A nanobody against flagellar FliJ

The binder covers a helical surface of the flagellar protein FliJ from Comamonadaceae, where methionines and leucines lie among glutamines and charged side chains. Plausible as they may look, all the structures and binding effects here are predictions, not measurements.

Target: MNTTSTKAPAPTRDVDVRGFVYALEPVRQRQQWRMDKLMASLARAQQALAETQARMNEVQAMHDEQASKAGQALVQRMDPGAHRAALGFLTHLRDQWRALDAKRKEQLADRDQLRKDCMALQLRLDGMTQHKEDALTQYADEVRQRNSNEQDRDWLARSAGARGRNVGPSQ

Starting nanobody: DVQLQESGGGLVQAGGSLRLSCAASGSLSSFDSVGWWRQAPGKEREFVARITRGGSTDLADSVKGRFTISIDSAENTLALQMNRLKPEDTAVYYCFAFRGDLYWGQGTQVTVSS

Structure prediction before any mutation:
Amino acid sequence: MNTTSTKAPAPTRDVDVRGFVYALEPVRQRQQWRMDKLMASLARAQQALAETQARMNEVQAMHDEQASKAGQALVQRMDPGAHRAALGFLTHLRDQWRALDAKRKEQLADRDQLRKDCMALQLRLDGMTQHKEDALTQYADEVRQRNSNEQDRDWLARSAGARGRNVGPSQ
Amino acid sequence: DVQLQESGGGLVQAGGSLRLSCAASGSLSSFDSVGWWRQAPGKEREFVARITRGGSTDLADSVKGRFTISIDSAENTLALQMNRLKPEDTAVYYCFAFRGDLYWGQGTQVTVSS
Repeated sequence: MNTTSTKAPAPTRDVDVRGFVYALEPVRQRQQWRMDKLMASLARAQQALAETQARMNEVQAMHDEQASKAGQALVQRMDPGAHRAALGFLTHLRDQWRALDAKRKEQLADRDQLRKDCMALQLRLDGMTQHKEDALTQYADEVRQRNSNEQDRDWLARSAGARGRNVGPSQ
Repeated sequence: DVQLQESGGGLVQAGGSLRLSCAASGSLSSFDSVGWWRQAPGKEREFVARITRGGSTDLADSVKGRFTISIDSAENTLALQMNRLKPEDTAVYYCFAFRGDLYWGQGTQVTVSS
């Protein structure tokens, strides 16, 4: 892709940048690979959190259903022993929910740390991308200067009448 | 919150082609990277392709030369053209967008029969 700042109506001003080699490309690619690994870890952490939340929702739904049944049984004057057992089960479900909530909080902390790690690495990658773009711009300027110099030398050689013989083949 | 919606999945014979699309509720150009991951049954989610801010593209080695990733700026959609599909490409394909947080679509199933 060419630069966005060009205004010239001259012949296609695109310079040949196929010779550009970014000196830090191996480092940049290694950091991108590290980013892929972090993003995979973040995706796993997001999935684990979603699974824990889904389980908490299931436990909450069971609790709400049993609480409704226990309330109806009390209004209908059902056996006190059965009512006590129903309340015990509700306590069990609440304890399960609390254990899952503790796990959810731990998973959130892990996810948040991975998010911070991804953000920090992305900032470094942005800097390397900018550095690469700057280097490409500098390379393109050097190519333009080289082409201009060659044009001037060709003009001087023609103007001098090319008195001498060529000193050797060019490749 | 950014919402992503995939489409274009389905069943295709080995050697066939599919084109996946991803619509985003926010401008795709606002993200540091956008792209595709996939998850085969019993496997972890794996990277497929991305476009980074500035237009650079990366593809996983397993799909280079067969898949092409692109953005349609006018439609604000991300596309994955999948050619010469193999049975091992069978997976749920997820669109992603990253900008501080990592956002996912719901996934679209791609099944390649032998």

Residues are numbered sequentially along each chain, not by an antibody scheme. Mutations are always in the nanobody, and each variant is compared with the parent sequence, the best design up to that point.

Variant 1. What does Asp32→Leu/Leu102→Arg do, given that Asp32 in CDR1 touches target Gln122 near the like-charged Asp126, and Leu102 in CDR3 rests on target Leu42 with its backbone hydrogen-bonded to Gln46? Result: Predicted affinity decreases sharply, and no reliable binding mode emerges. Arginine may suit the nonpolar Leu42 site poorly, but the mutations cannot be judged separately.

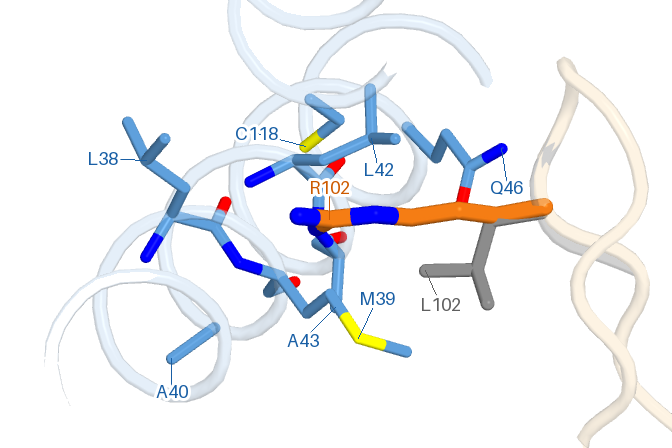
Leu102→Arg is overlaid on the parent's pose near target Leu42 and Gln46, with the old side chain gray, the new one orange and target residues blue. Dashes in these pictures mark polar contacts in a single prediction; the discussion ignores those that don't recur across predictions.

Variant 2. Arg50 in CDR2 lies against target Gln32 and forms a salt bridge with Asp36. How does Arg50→Phe fare? Result: The calculation strongly disfavors it and cannot place the nanobody with confidence. Phenylalanine cannot pair with a carboxylate, so the salt bridge probably anchors the interface.

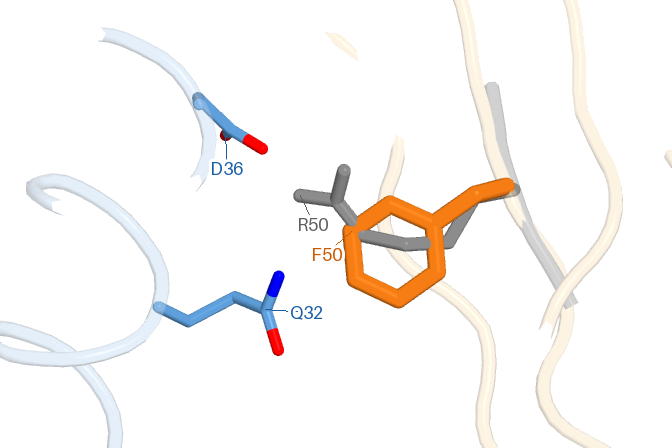
Arg50→Phe is overlaid on the parent's pose beside target Gln32 and Asp36.

Variant 3. Ser33 in CDR1 has no lasting contact with FliJ. What follows from Ser33→Gln? Result: Computed binding goes up, and this becomes the parent sequence. Gln33 hydrogen-bonds to target Gln122, apparently spanning a gap too wide for serine. The nanobody also shifts, moving its Trp37 from target Met39 to Asp36.

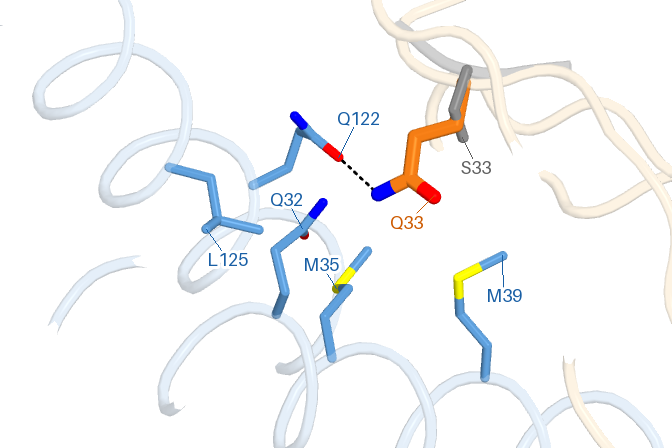
Ser33→Gln is shown with target Met35, Met39 and Gln122.

Variant 4. What is the effect of Asp32→Asn/Gly100→Glu/Asp101→Pro? Asp32 sits by target Gln122 and Asp126, while CDR3 holds target Arg115 through a Gly100 backbone hydrogen bond and an Asp101 salt bridge. Result: Predicted affinity decreases greatly. Asn32 gains a hydrogen bond to target Asp126 and Glu100 meets Met119, but Pro101 merely leans on Arg115. Losing the polar links to that arginine likely outweighs the gains.

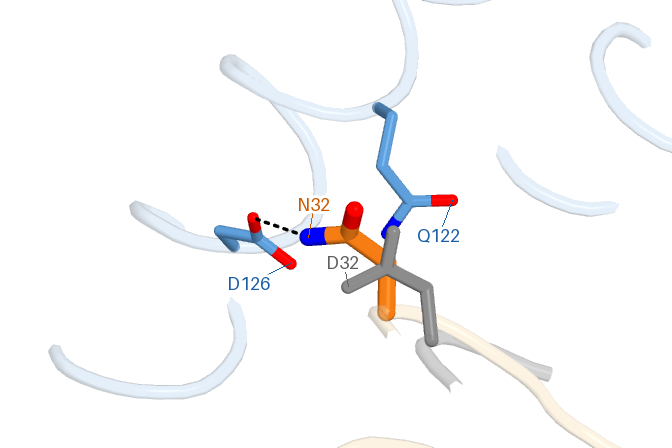
Asp32→Asn is shown beside target Gln122 and Asp126.

Variant 5. Phe98 in CDR3 nestles among target Met35, Met39, Cys118 and Gln122. How does Phe98→Tyr compare? Result: Computed binding is about the same, so the parent stays. Tyrosine hydrogen-bonds to the target backbone at Cys118 and Met119 but leaves Met39, which may be an even trade.

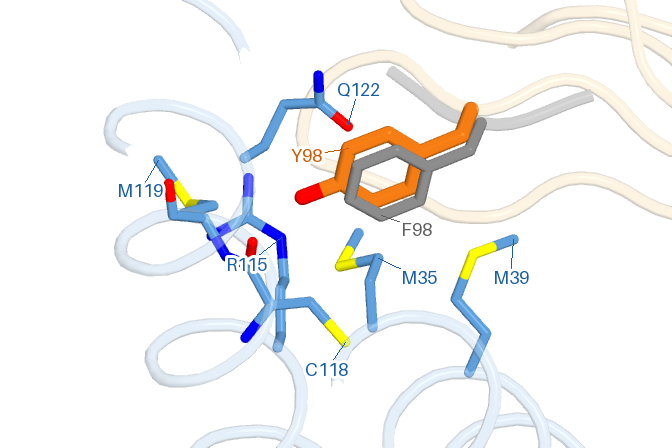
Phe98→Tyr is shown with target Met35, Met39, Cys118 and Met119.

Variant 6. Gln33 bonds to target Gln122, and Asp58 in CDR2 forms a salt bridge with target Arg28. What happens with Gln33→Ser/Asp58→Tyr? Result: The pair is heavily disfavored by the calculation. Tyr58 settles against target Gln32 without the salt bridge, Ser33 only grazes the surface, and the binder's Asp32 also leaves Gln122. Undoing the earlier glutamine gain probably explains part of the drop.

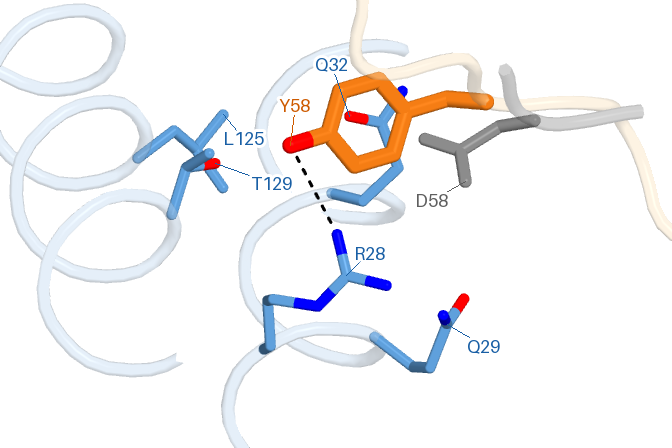
Asp58→Tyr is shown near target Arg28, Gln29 and Gln32.

Variant 7. With Phe98 in the patch around target Met35 and Cys118, and Asp101 paired with target Arg115, what does Phe98→Leu/Asp101→Glu do? Result: Predicted affinity hardly moves, and the parent is retained. Glu101 keeps the salt bridge and adds packing against Arg115, whereas Leu98 only brushes target Met35 and Gln122. Either the effects offset each other or the ring is not essential.

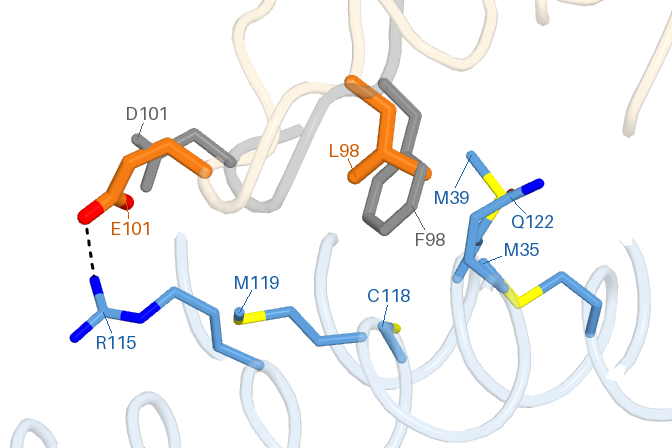
Phe98→Leu/Asp101→Glu is shown with target Met35, Arg115 and Gln122.

Variant 8. Ser29 in CDR1 and Thr52 in CDR2 make no stable contact, while Asp58 pairs with target Arg28. How does Ser29→Asp/Thr52→Met/Asp58→Trp fare? Result: Predicted affinity increases, and all three mutations carry forward. Asp29 stays clear of FliJ, Met52 reaches target Leu125, and Trp58 covers target Gln29, Gln32 and Trp33 while hydrogen-bonding to Asp36. In the shifted pose, the binder's Arg50 bonds to target Gln32, though its Phe98 loses some packing. Broader CDR2 contact plausibly repays the lost salt bridge, but no mutation can be credited alone.

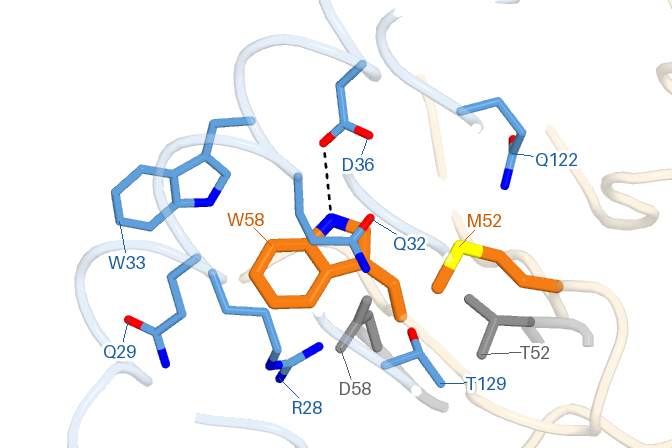
Asp58→Trp/Thr52→Met is shown with target Gln29, Gln32, Trp33 and Asp36.

Variant 9. Gly54 in CDR2 has no regular partner on FliJ. What comes of Gly54→Lys? Result: The calculation shows no real preference, and glycine stays. Lys54 hydrogen-bonds to target Gln130, but such a bond from a flexible side chain may be worth little in competition with water.

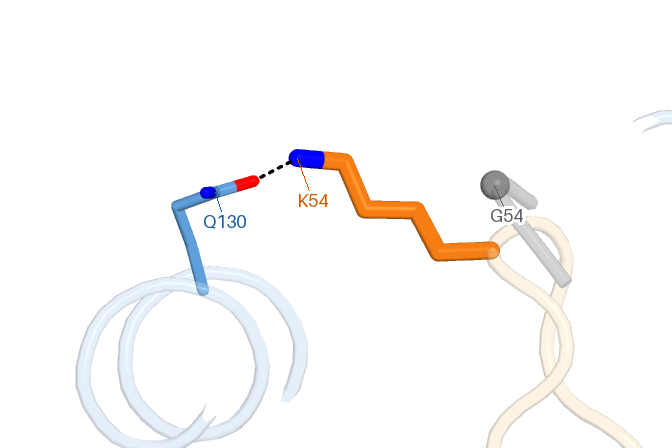
Gly54→Lys is shown beside target Gln130.

Variant 10. Ser56 in CDR2 skims target Thr129, and Phe98 now rests on target Met39 and Cys118. What does Ser56→Val/Phe98→Tyr do? Result: Computed binding stays level, leaving the parent in place. Val56 sits against target Thr129 and Tyr98 adds Met35. The contacts do not explain why the extra packing brings no gain.

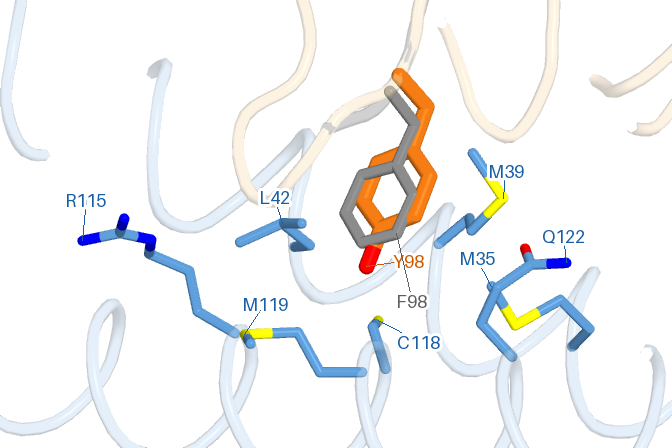
Phe98→Tyr is shown among target Met35, Met39 and Cys118.

Variant 11. Leu28 in CDR1 makes no consistent target contact. What is the effect of Leu28→Ile? Result: Predicted affinity is essentially unchanged, and leucine is kept. Isoleucine also stays off the target, as one would expect of a conservative swap outside the interface.

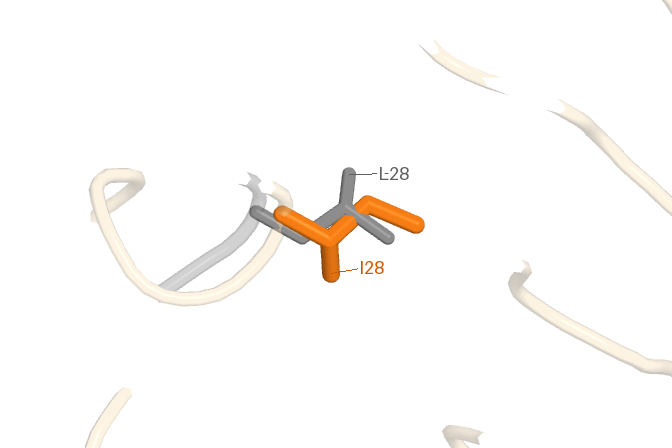
Leu28→Ile is shown, with no target residue near enough to draw.

Variant 12. Asp32 still touches target Gln122 close to the negative Asp126. How does Asp32→Phe compare? Result: It is neither favored nor disfavored by the calculation, so aspartate remains. The pose adjusts, with Phe32 on target Met119 and Gln122 and Phe98 also reaching Met119. Since removing the charge brings no clear benefit, the repulsion is probably mild.

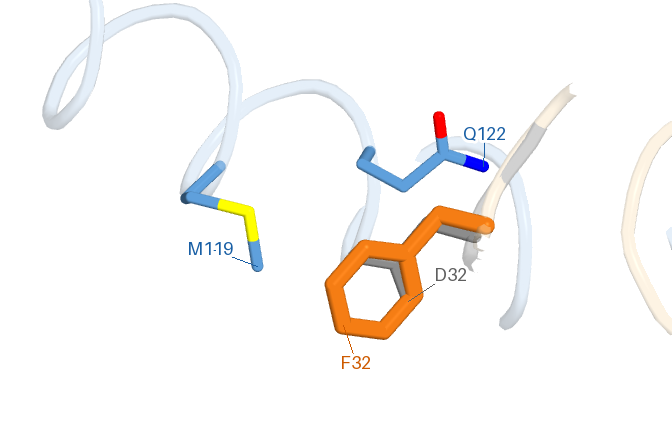
Asp32→Phe is shown with target Met119 and Gln122.

Variant 13. Gly54 lacks a partner, while Leu102 contacts target Leu42 and Ala43 and bonds through its backbone to Gln46. What follows from Gly54→Thr/Leu102→Ala? Result: Computed binding goes up, giving a new parent sequence. Thr54 meets target Thr129, and Ala102 keeps Leu42 and the backbone bond. The binder's Asp101 gains a hydrogen bond to target Gln46 and a salt bridge with Arg111. Alanine may let CDR3 settle differently, though Thr54 could equally account for the gain.

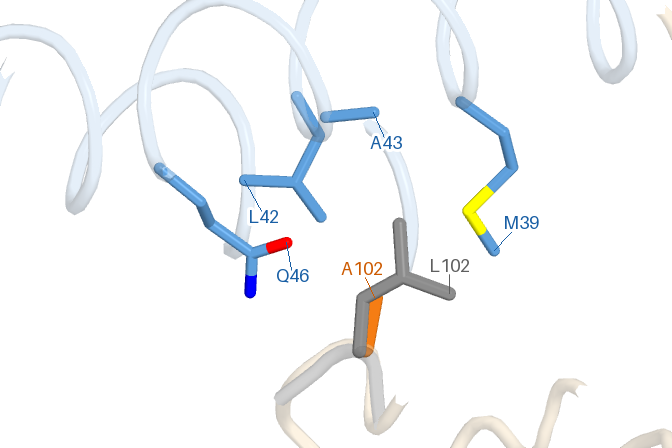
Leu102→Ala is shown beside target Leu42, Ala43 and Gln46.

Variant 14. Ser56 now hydrogen-bonds to target Arg28, Trp58 covers target Gln29 and Gln32, and the Gly100 backbone bonds to target Arg115. What does Ser56→Arg/Trp58→Phe/Gly100→Leu do? Result: Predicted affinity decreases steeply. Arg56 lands near the like-charged target Lys132, Phe58 scarcely reaches Arg28, and Leu100 trades the backbone bond for Met119. The nanobody shifts, and its Met52 and Thr54 lose their contacts. Repulsion, a smaller ring and the lost bonds may all contribute.

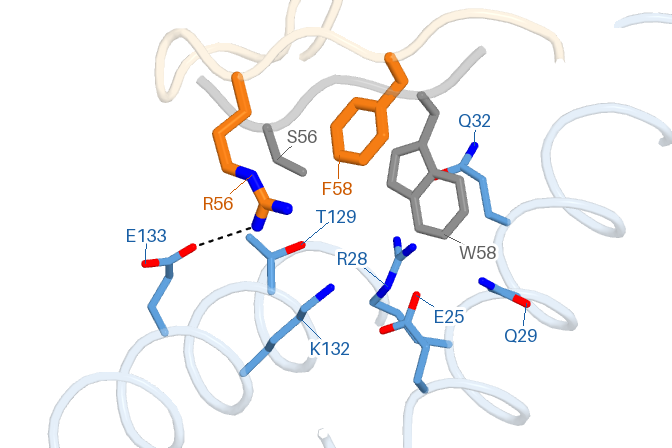
Trp58→Phe/Ser56→Arg is shown with target Arg28, Gln32 and Lys132.

Variant 15. Leu59 in CDR2 has no settled contact, and Ala102 sits at target Leu42 and Gln46. How does Leu59→Val/Ala102→Ile fare? Result: Computed binding barely changes, and the parent stands. Val59 remains uninvolved. Ile102 spreads onto target Met39 and Ala43, but the binder's Asp101 and Trp104 lose their hydrogen bonds to Gln46, perhaps cancelling the added packing.

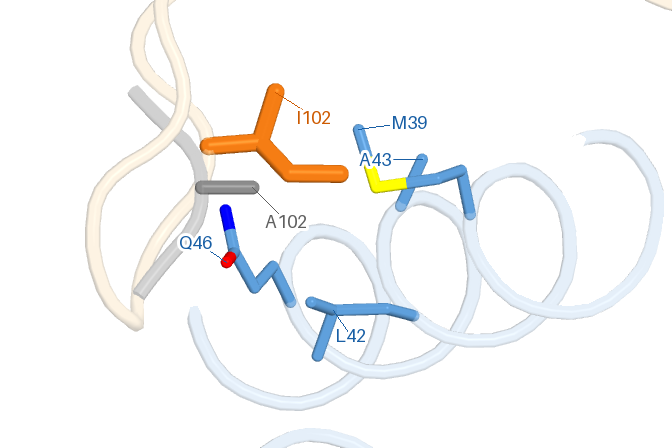
Ala102→Ile is shown with target Met39, Leu42, Ala43 and Gln46.

Variant 16. Thr54 rests on target Thr129, Gly55 in CDR2 grazes target Thr4, and the Gly100 backbone bonds to target Arg115. What happens with Thr54→Val/Gly55→Asp/Gly100→Pro? Result: The calculation disfavors this variant, and it is dropped. Val54 and Asp55 find no stable partners. Pro100 moves to target Met119, while the binder's Asp101 loses target Gln46, Arg111 and Arg115. Proline may distort CDR3, although the CDR2 changes could share the blame.

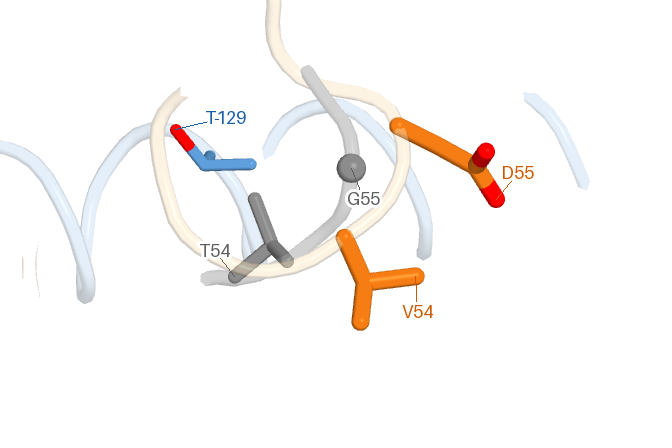
Thr54→Val/Gly55→Asp is shown near target Thr129.

The best design overall is variant 13, which differs from the start by Ser29→Asp/Ser33→Gln/Thr52→Met/Gly54→Thr/Asp58→Trp/Leu102→Ala. Its predicted affinity is far higher than the starting nanobody's, and its modelled interface is moderately confident.

Final nanobody: DVQLQESGGGLVQAGGSLRLSCAASGSLDSFDQVGWWRQAPGKEREFVARIMRTGSTWLADSVKGRFTISIDSAENTLALQMNRLKPEDTAVYYCFAFRGDAYWGQGTQVTVSS

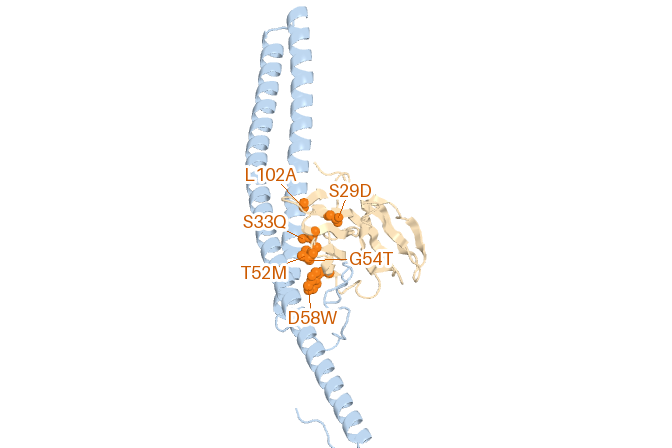
The final complex is shown with the target pale blue, the binder pale orange and side chains that differ from the start as orange spheres.

What does FliJ want from a binder? The predictions favor Arg50 opposite target Asp36 and Gln33 reaching target Gln122, the clearest lessons because each position was changed alone. They also favor, as combinations, Trp58 over target Gln29 and Gln32 with Met52 on Leu125, and Thr54 on target Thr129 with a small Ala102 at Leu42. In CDR3, they support Gly100 and an acidic residue at 101 facing target Arg111 and Arg115, while position 98 accepts phenylalanine or tyrosine near target Met39 and Cys118. The framework, never varied, adds Trp37 on target Met39, Glu44 paired with target Arg44, and Trp104 bonded to target Gln46.

The calculations argue against replacing Arg50 with a nonpolar ring. Less certainly, since these came with other mutations, they warn against replacing Gly100, putting proline at 101, or placing arginine at 56 or 102.